Target, a phage tail assembly protein from Selenomonadaceae (possibly a single domain of it): MKKETVFETADGKKLHLSLNIRDMMAIERDIDCSLFAVMTDVGMGYMRSMTVKFTASVLRHAMPKGTTEEDAEKLIEEHCHAGGTLDGLNTVVLNTLFATGMFTPGKVEEAAEEK

Starting binder, a nanobody numbered sequentially along its chain: QVQLQESGGGLVQAGGSLRLSCAASGNISSFLFVGWYRQAPGKEREFVAGIFNEYTIYADSVKGRFTISRDNAKNTVYLQMNSLKPEDTAVYYCAARYSLSGPQYWGQGTQVTVSS

Co-folded model of the target and the binder:
Amino acid sequence: MKKETVFETADGKKLHLSLNIRDMMAIERDIDCSLFAVMTDVGMGYMRSMTVKFTASVLRHAMPKGTTEEDAEKLIEEHCHAGGTLDGLNTVVLNTLFATGMFTPGKVEEAAEEK
Amino acid sequence: QVQLQESGGGLVQAGGSLRLSCAASGNISSFLFVGWYRQAPGKEREFVAGIFNEYTIYADSVKGRFTISRDNAKNTVYLQMNSLKPEDTAVYYCAARYSLSGPQYWGQGTQVTVSS
Repeated sequence: MKKETVFETADGKKLHLSLNIRDMMAIERDIDCSLFAVMTDVGMGYMRSMTVKFTASVLRHAMPKGTTEEDAEKLIEEHCHAGGTLDGLNTVVLNTLFATGMFTPGKVEEAAEEK
Repeated sequence: QVQLQESGGGLVQAGGSLRLSCAASGNISSFLFVGWYRQAPGKEREFVAGIFNEYTIYADSVKGRFTISRDNAKNTVYLQMNSLKPEDTAVYYCAARYSLSGPQYWGQGTQVTVSS
């Protein structure tokens, strides 16, 4: 089942972001890098894989069919011009990747009260 | 300025279990990432397990044996370590960060020693 995240743009528009396997393959082609390698680096605290090209590629492929690379680039520019940061966008991007279920066994469980 | 304090380390025989705790001075529900790293003598610190937002991440070497969890009310993150092996021997550090570009805060570490 496909999971989505919601991102609200500066002008109040709600974008529904989701990725399937073909989308992830397209991202890997765009960035010439394994998404497993990217997500491993992120888990280790390394940010070098979080290029603007990476951000744009994930956004493009997570948005509805017909979204262009230029559409994703414009979204990034508008977000930043409205006072947003790449840090915030990349948090959304990473959440969208995690929501696929391909990089995590699942959501964190609340610890049970045990003695 | 976040303070993290690990506890629960100790000496355990191979095949045994330990549960590490990381108590935070800040609100743990505000962390973008919180997790565990370990460092064995003569080796680089390595990632063990973490919570990115609400998603868990595990190093391959601990998948299926270790479980990370949190208790927001107690402001504490846990690492349940089962089926321990001598190669799990290390100082275990809790770490957390609020943002991707911000600083990572570290605890002082707790020693885990697994004997054969």

The site has a helical part, including target Met39, Val42 to Met44 and a face running from Asp87 to Ala99, and an extended loop beginning at Phe103. The nanobody's CDR2 lies against both the helical face and the loop, CDR3 reaches toward Asp87, and framework residues add contacts on either side. Every structure and binding outcome here comes from computation, with no experimental measurement. Each variant carries a substitution in the binder and is compared with the working design, the best found up to that point.

L100E is predicted to impair binding. In CDR3, Leu100 packs against target Met47, Asn90 and Leu94, while its backbone hydrogen-bonds to Asp87. The glutamate variant cannot be placed reliably, probably because it brings a negative charge into a partly nonpolar patch beside an acidic residue.

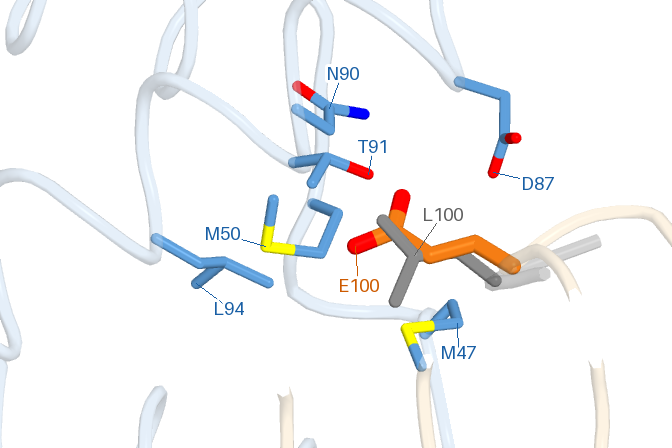
L100E near target Met47, Asp87, Asn90 and Leu94, with the old side chain gray, the new one orange and target residues blue. Only one of the repeated predictions is pictured each time, with dashes for its possible hydrogen bonds; the text counts only contacts that most of the models share.

N53H is disfavored by the calculation. Asn53 of CDR2 hydrogen-bonds to target Asn95, whereas histidine leaves the binding mode uncertain. A rigid ring may be unable to present its polar atoms where that bond requires them.

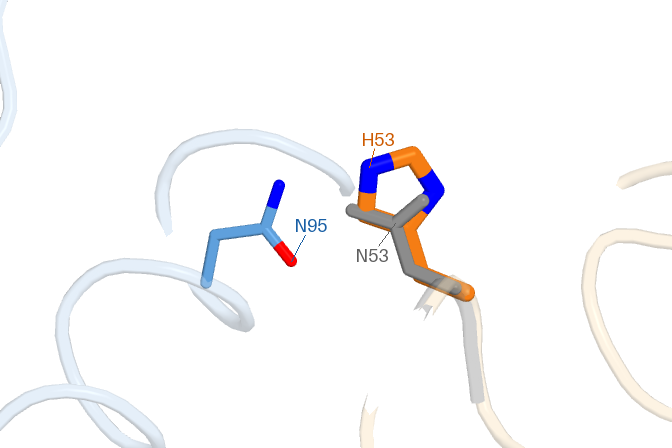
N53H beside target Asn95.

L32D is computed to be roughly neutral. Leu32 of CDR1 only grazes target Thr91, so there is little to lose. The aspartate sits near the like charge of target Asp87, while binder Arg97 gains a hydrogen bond to the backbone of target Val42. These effects may offset each other, and the starting sequence remains the working design.

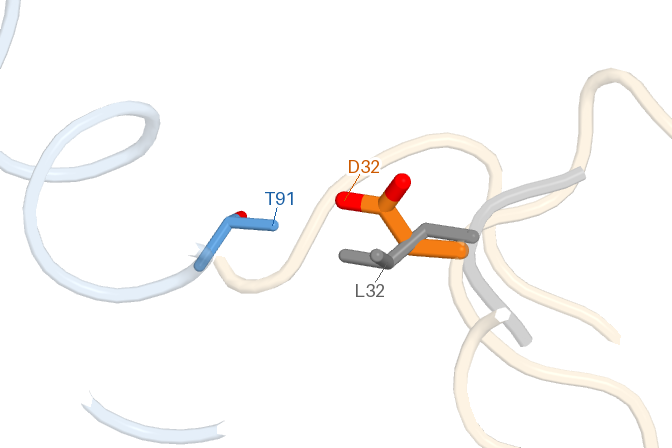
L32D beside target Thr91.

I57M is expected to help. At this CDR2 position both side chains pack on target Phe98, and in the variant binder Leu100 also touches target Met50. Methionine stays nonpolar but lacks isoleucine's branch next to the backbone, which may let it settle more easily against the aromatic ring. Met57 enters the working design.

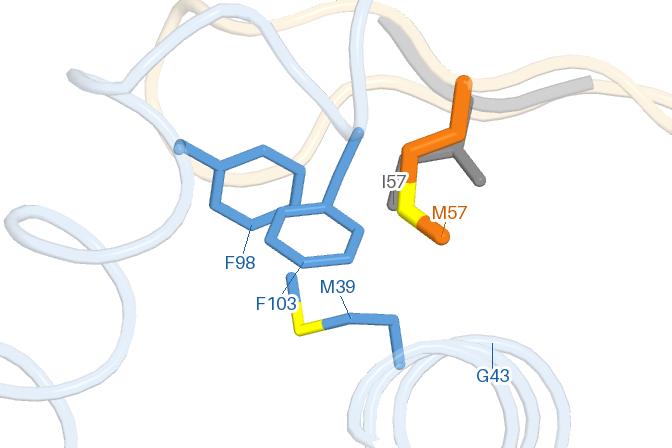
I57M among target Met39, Gly43, Phe98 and Phe103.

Y55R is predicted to impair binding severely. Tyr55 of CDR2 rests against target Phe98, Thr104 and Lys107, where helix and loop meet. With arginine, no dependable complex emerges. The likely costs are the loss of a broad aromatic surface and the arrival of a positive charge near Lys107.

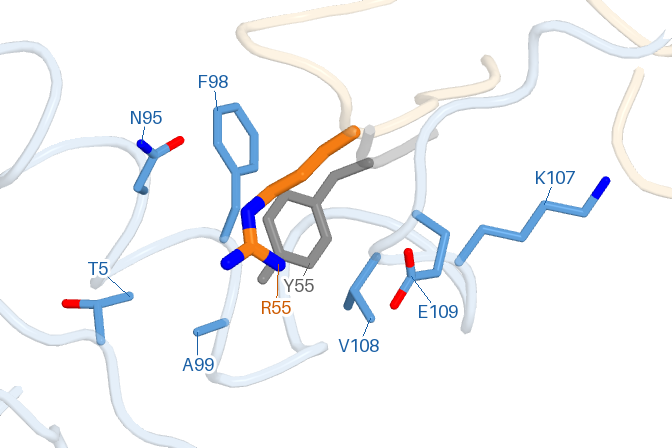
Y55R with target Asn95, Phe98, Ala99, Lys107 and Val108.

L100Y is computed to be highly unfavorable. Leu100 now packs on target Met50, Asn90 and Leu94 and retains its backbone bond to Asp87, but the tyrosine variant has no well-defined position on the target. Its large, flat ring may fit poorly in a space that accommodates leucine.

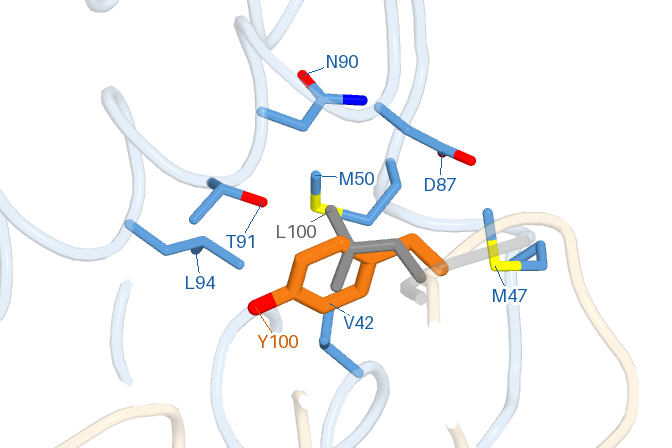
L100Y among target Met47, Met50, Asp87, Asn90 and Leu94.

L100D is strongly disfavored by the calculation. The same leucine contacts are at stake, and again the model cannot settle on an arrangement. Aspartate is close to leucine in size, so the problem is probably its charge, which is costly to bury against Met50 and Leu94 and would be repelled by Asp87.

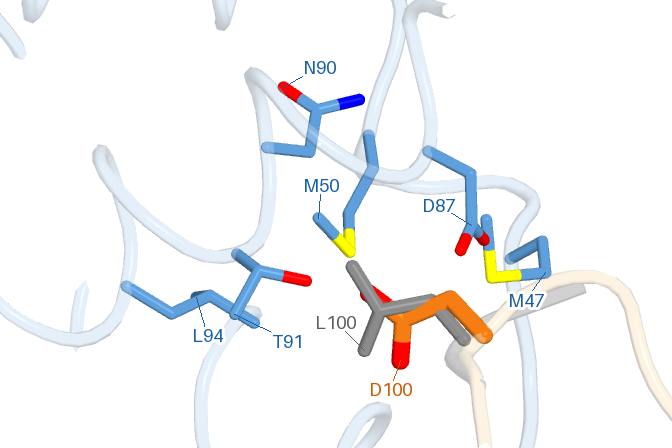
L100D laid onto the earlier design's pose, with target Met50, Asp87, Asn90 and Leu94.

Y55F is expected to hurt a great deal. Phenylalanine keeps the ring that packs on target Phe98, Thr104 and Lys107, yet the complex is no longer predicted with confidence. The missing hydroxyl appears to matter, although the modelled contacts show no hydrogen bond from it and do not explain the result.

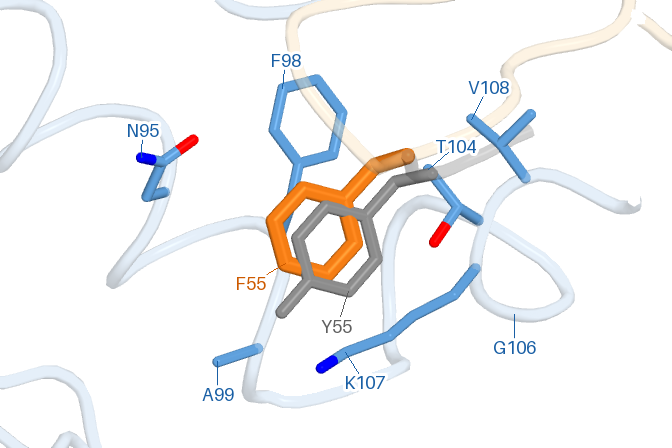
Y55F with target Phe98, Ala99, Thr104 and Lys107.

R97Q is predicted to impair binding sharply. In the working design, Arg97 of CDR3 hydrogen-bonds to the backbone of target Gly45, and with glutamine the docking becomes uncertain. Glutamine can also donate hydrogen bonds, but it is shorter and uncharged, so it may not reach or hold that backbone.

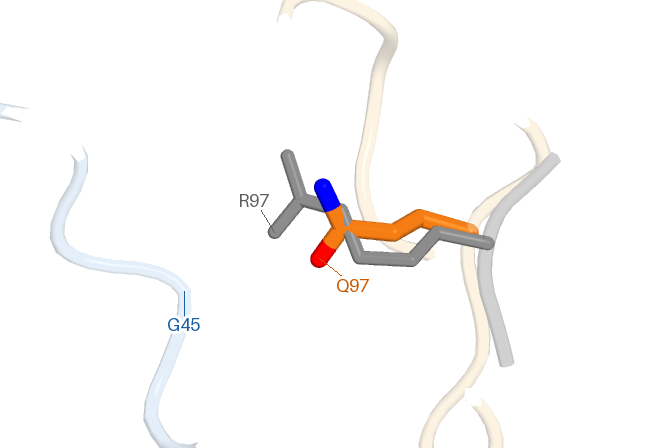
R97Q beside target Gly45.

I51K is computed to be very unfavorable. Ile51 of CDR2 makes a hydrophobic contact with Val108 in the target's loop, and the lysine variant yields no trustworthy model of the complex. A charged side chain is a poor partner for valine and might also disturb the packing that supports CDR2.

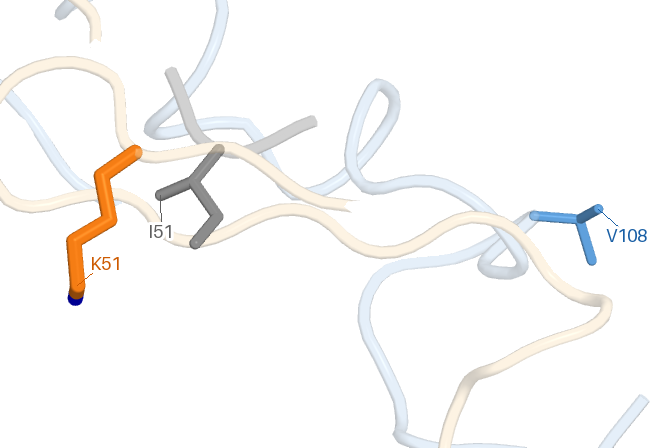
I51K beside target Val108.

E54L is heavily disfavored by the calculation. Glu54 of CDR2 forms a backbone-to-backbone hydrogen bond with target Val108. Leucine could in principle do the same, so that contact does not explain why the variant lacks a reliable placement. Charge may contribute, since Glu54 forms a salt bridge with target Lys107 in the starting model, though not in that of the working design.

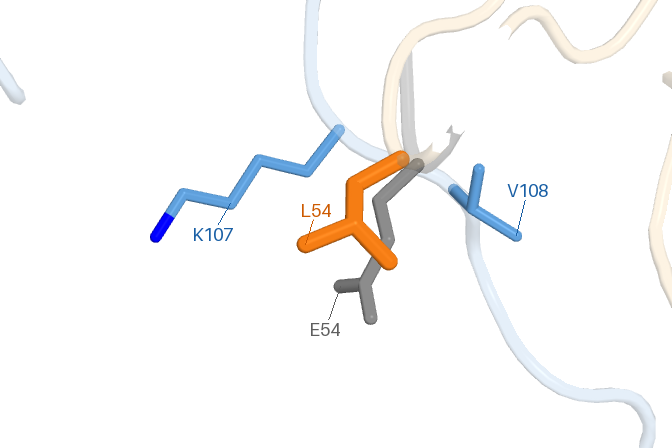
E54L beside target Lys107 and Val108.

N53E is predicted to improve binding. Glutamate preserves the hydrogen bond to target Asn95, and neighboring binder Phe52 gains contact with target Thr91 while losing Val42. Unlike histidine, the flexible glutamate may satisfy Asn95 while allowing CDR2 to sit well on the helix. Glu53 joins Met57 in the working design.

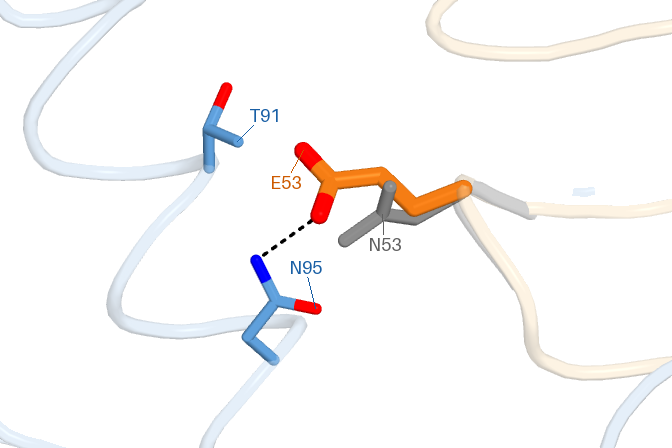
N53E with target Thr91 and Asn95.

S99A is expected to hurt. In the working design, Ser99 of CDR3 hydrogen-bonds to target Asp87, whereas alanine makes only marginal contact. The substitution removes just a hydroxyl, which suggests that donating a hydrogen bond to this carboxylate is worthwhile.

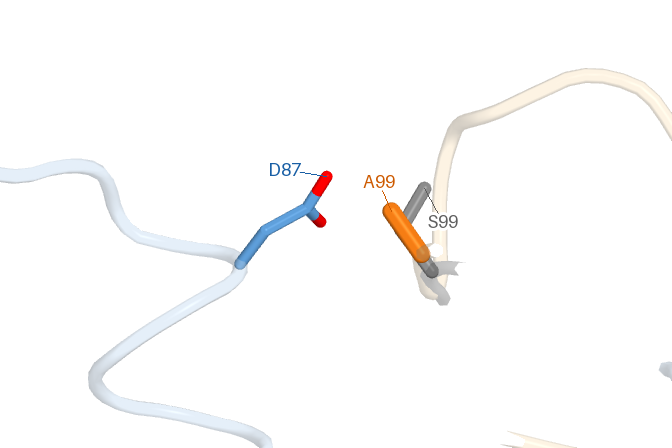
S99A beside target Asp87.

T56A is computed to be unfavorable. Thr56 of CDR2 binds the backbone of target Gly106 through both its side chain and its own backbone. Alanine loses these bonds, although it keeps a backbone hydrogen bond to Thr104 and still packs on Val108. Elsewhere, binder Arg70 loses contact with Val108, and Arg97 gains a bond to the Val42 backbone. The threonine hydroxyl probably helps hold the target's loop in register with CDR2.

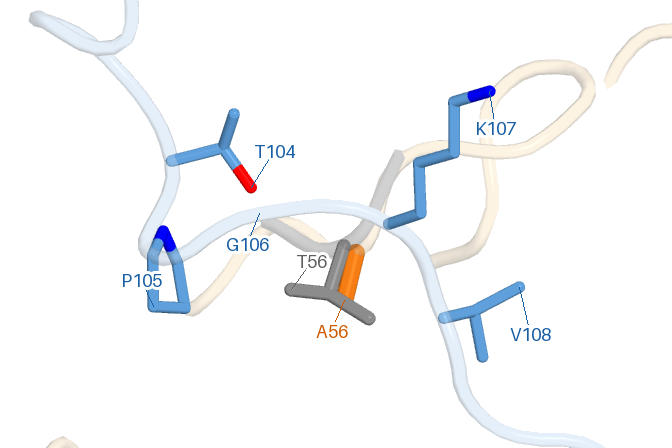
T56A along the target loop from Thr104 to Val108.

M57L is favored by the calculation. Leucine keeps the contact with target Phe98 and adds one with Met39. Binder Phe33 now packs on Val42, Phe52 packs on Asn95, and Arg97 bonds to the Val42 backbone, while Ser69 loses contact with Ala111. Like methionine, leucine has no branch next to the backbone, and its forked tip seems to span the space between Met39 and Phe98 better. Leu57 is carried forward with Glu53.

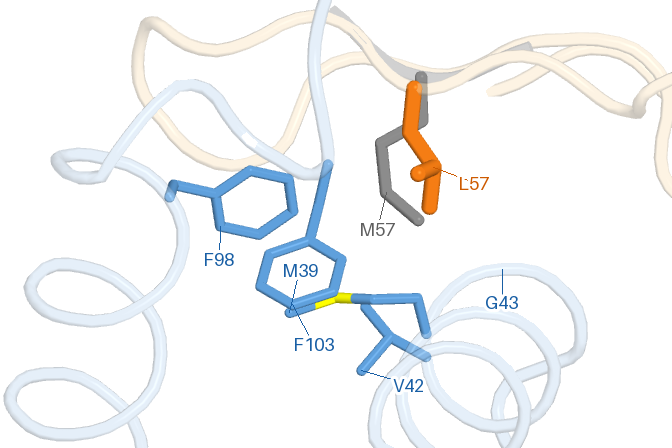
M57L among target Met39, Val42, Phe98 and Phe103.

L100F is predicted to impair binding greatly. Phenylalanine retains leucine's packing on target Met47, Asn90 and Leu94 and the backbone bond to Asp87, and it adds packing on Asp87. Binder Tyr37 also gains contact with Met44. However, the hydrogen bonds from binder Glu53 to Asn95 and from Arg97 to Val42 disappear. The ring may fit only by displacing other parts of the interface, in keeping with the result for tyrosine.

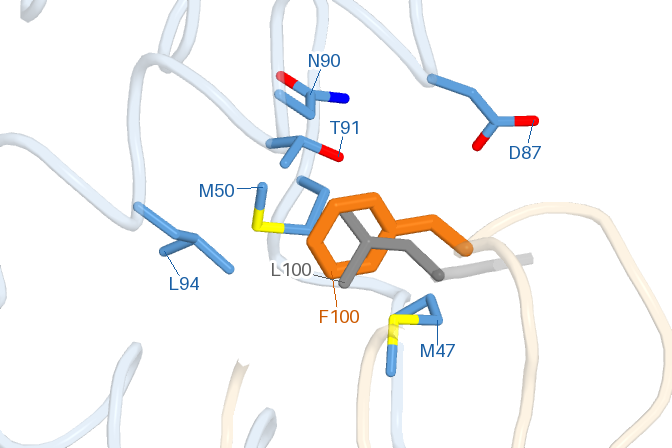
L100F among target Met47, Asp87, Asn90 and Leu94.

Y55K is expected to hurt badly. Tyr55 packs on target Phe98, Ala99, Thr104 and Lys107, whereas lysine merely brushes Asn95. The binder shifts on the target, so that its Phe33 leaves Val42 and its Phe47 leaves Gly43 and Met44. Since arginine and phenylalanine also fare poorly, the position seems to need tyrosine's particular combination of ring and hydroxyl.

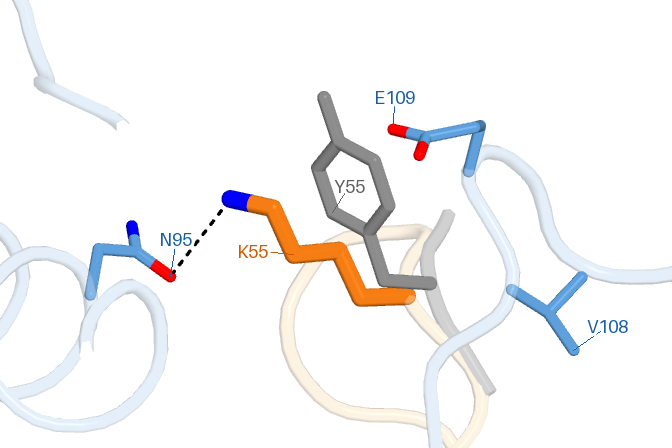
Y55K with the old binder laid onto the new pose, near target Asn95, Val108 and Glu109.

The best design overall is N53E/I57L, reached by way of Met57. It has a confidently modelled interface and is predicted to bind far better than the starting nanobody.

Its sequence: QVQLQESGGGLVQAGGSLRLSCAASGNISSFLFVGWYRQAPGKEREFVAGIFEEYTLYADSVKGRFTISRDNAKNTVYLQMNSLKPEDTAVYYCAARYSLSGPQYWGQGTQVTVSS

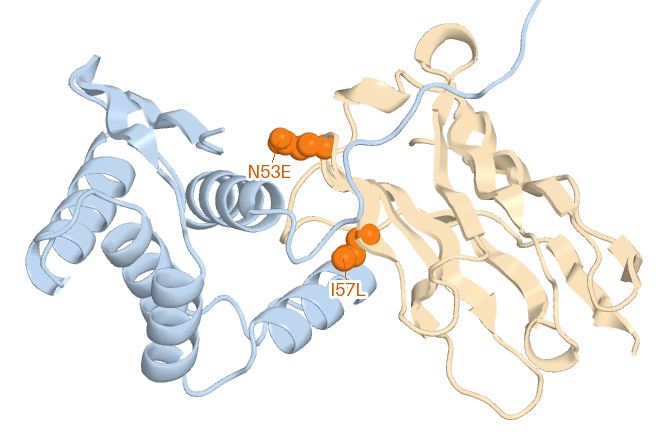
The whole final complex, with the target pale blue, the binder pale orange and the side chains that differ from the start as orange spheres.

On this target, the predictions favor a binder whose CDR2 joins the helical face to the extended loop. Toward the helices, it should offer tyrosine at position 55 against target Phe98 and Ala99, leucine at 57 between Met39 and Phe98, and glutamate at 53 as a partner for Asn95. Along the loop, the calculation prefers to keep nonpolar Ile51 against Val108, Glu54 beside Lys107, and Thr56 bonded to Gly106. In CDR3 it favors a compact, nonpolar leucine at 100 against target Met47 and Leu94, a hydroxyl at 99 for Asp87, and the long arginine at 97 to reach the backbone around Val42 and Gly45.

The predictions argue against acidic or aromatic residues at binder position 100, basic residues or even phenylalanine at 55, lysine at 51, histidine at 53 and leucine at 54. They also discourage shortening the hydrogen-bond donors at 56, 97 and 99. Peripheral position 32 tolerates aspartate without predicted benefit, and the computed gains come from modest adjustments at 53 and 57 that keep an existing contact while apparently improving the packing around it.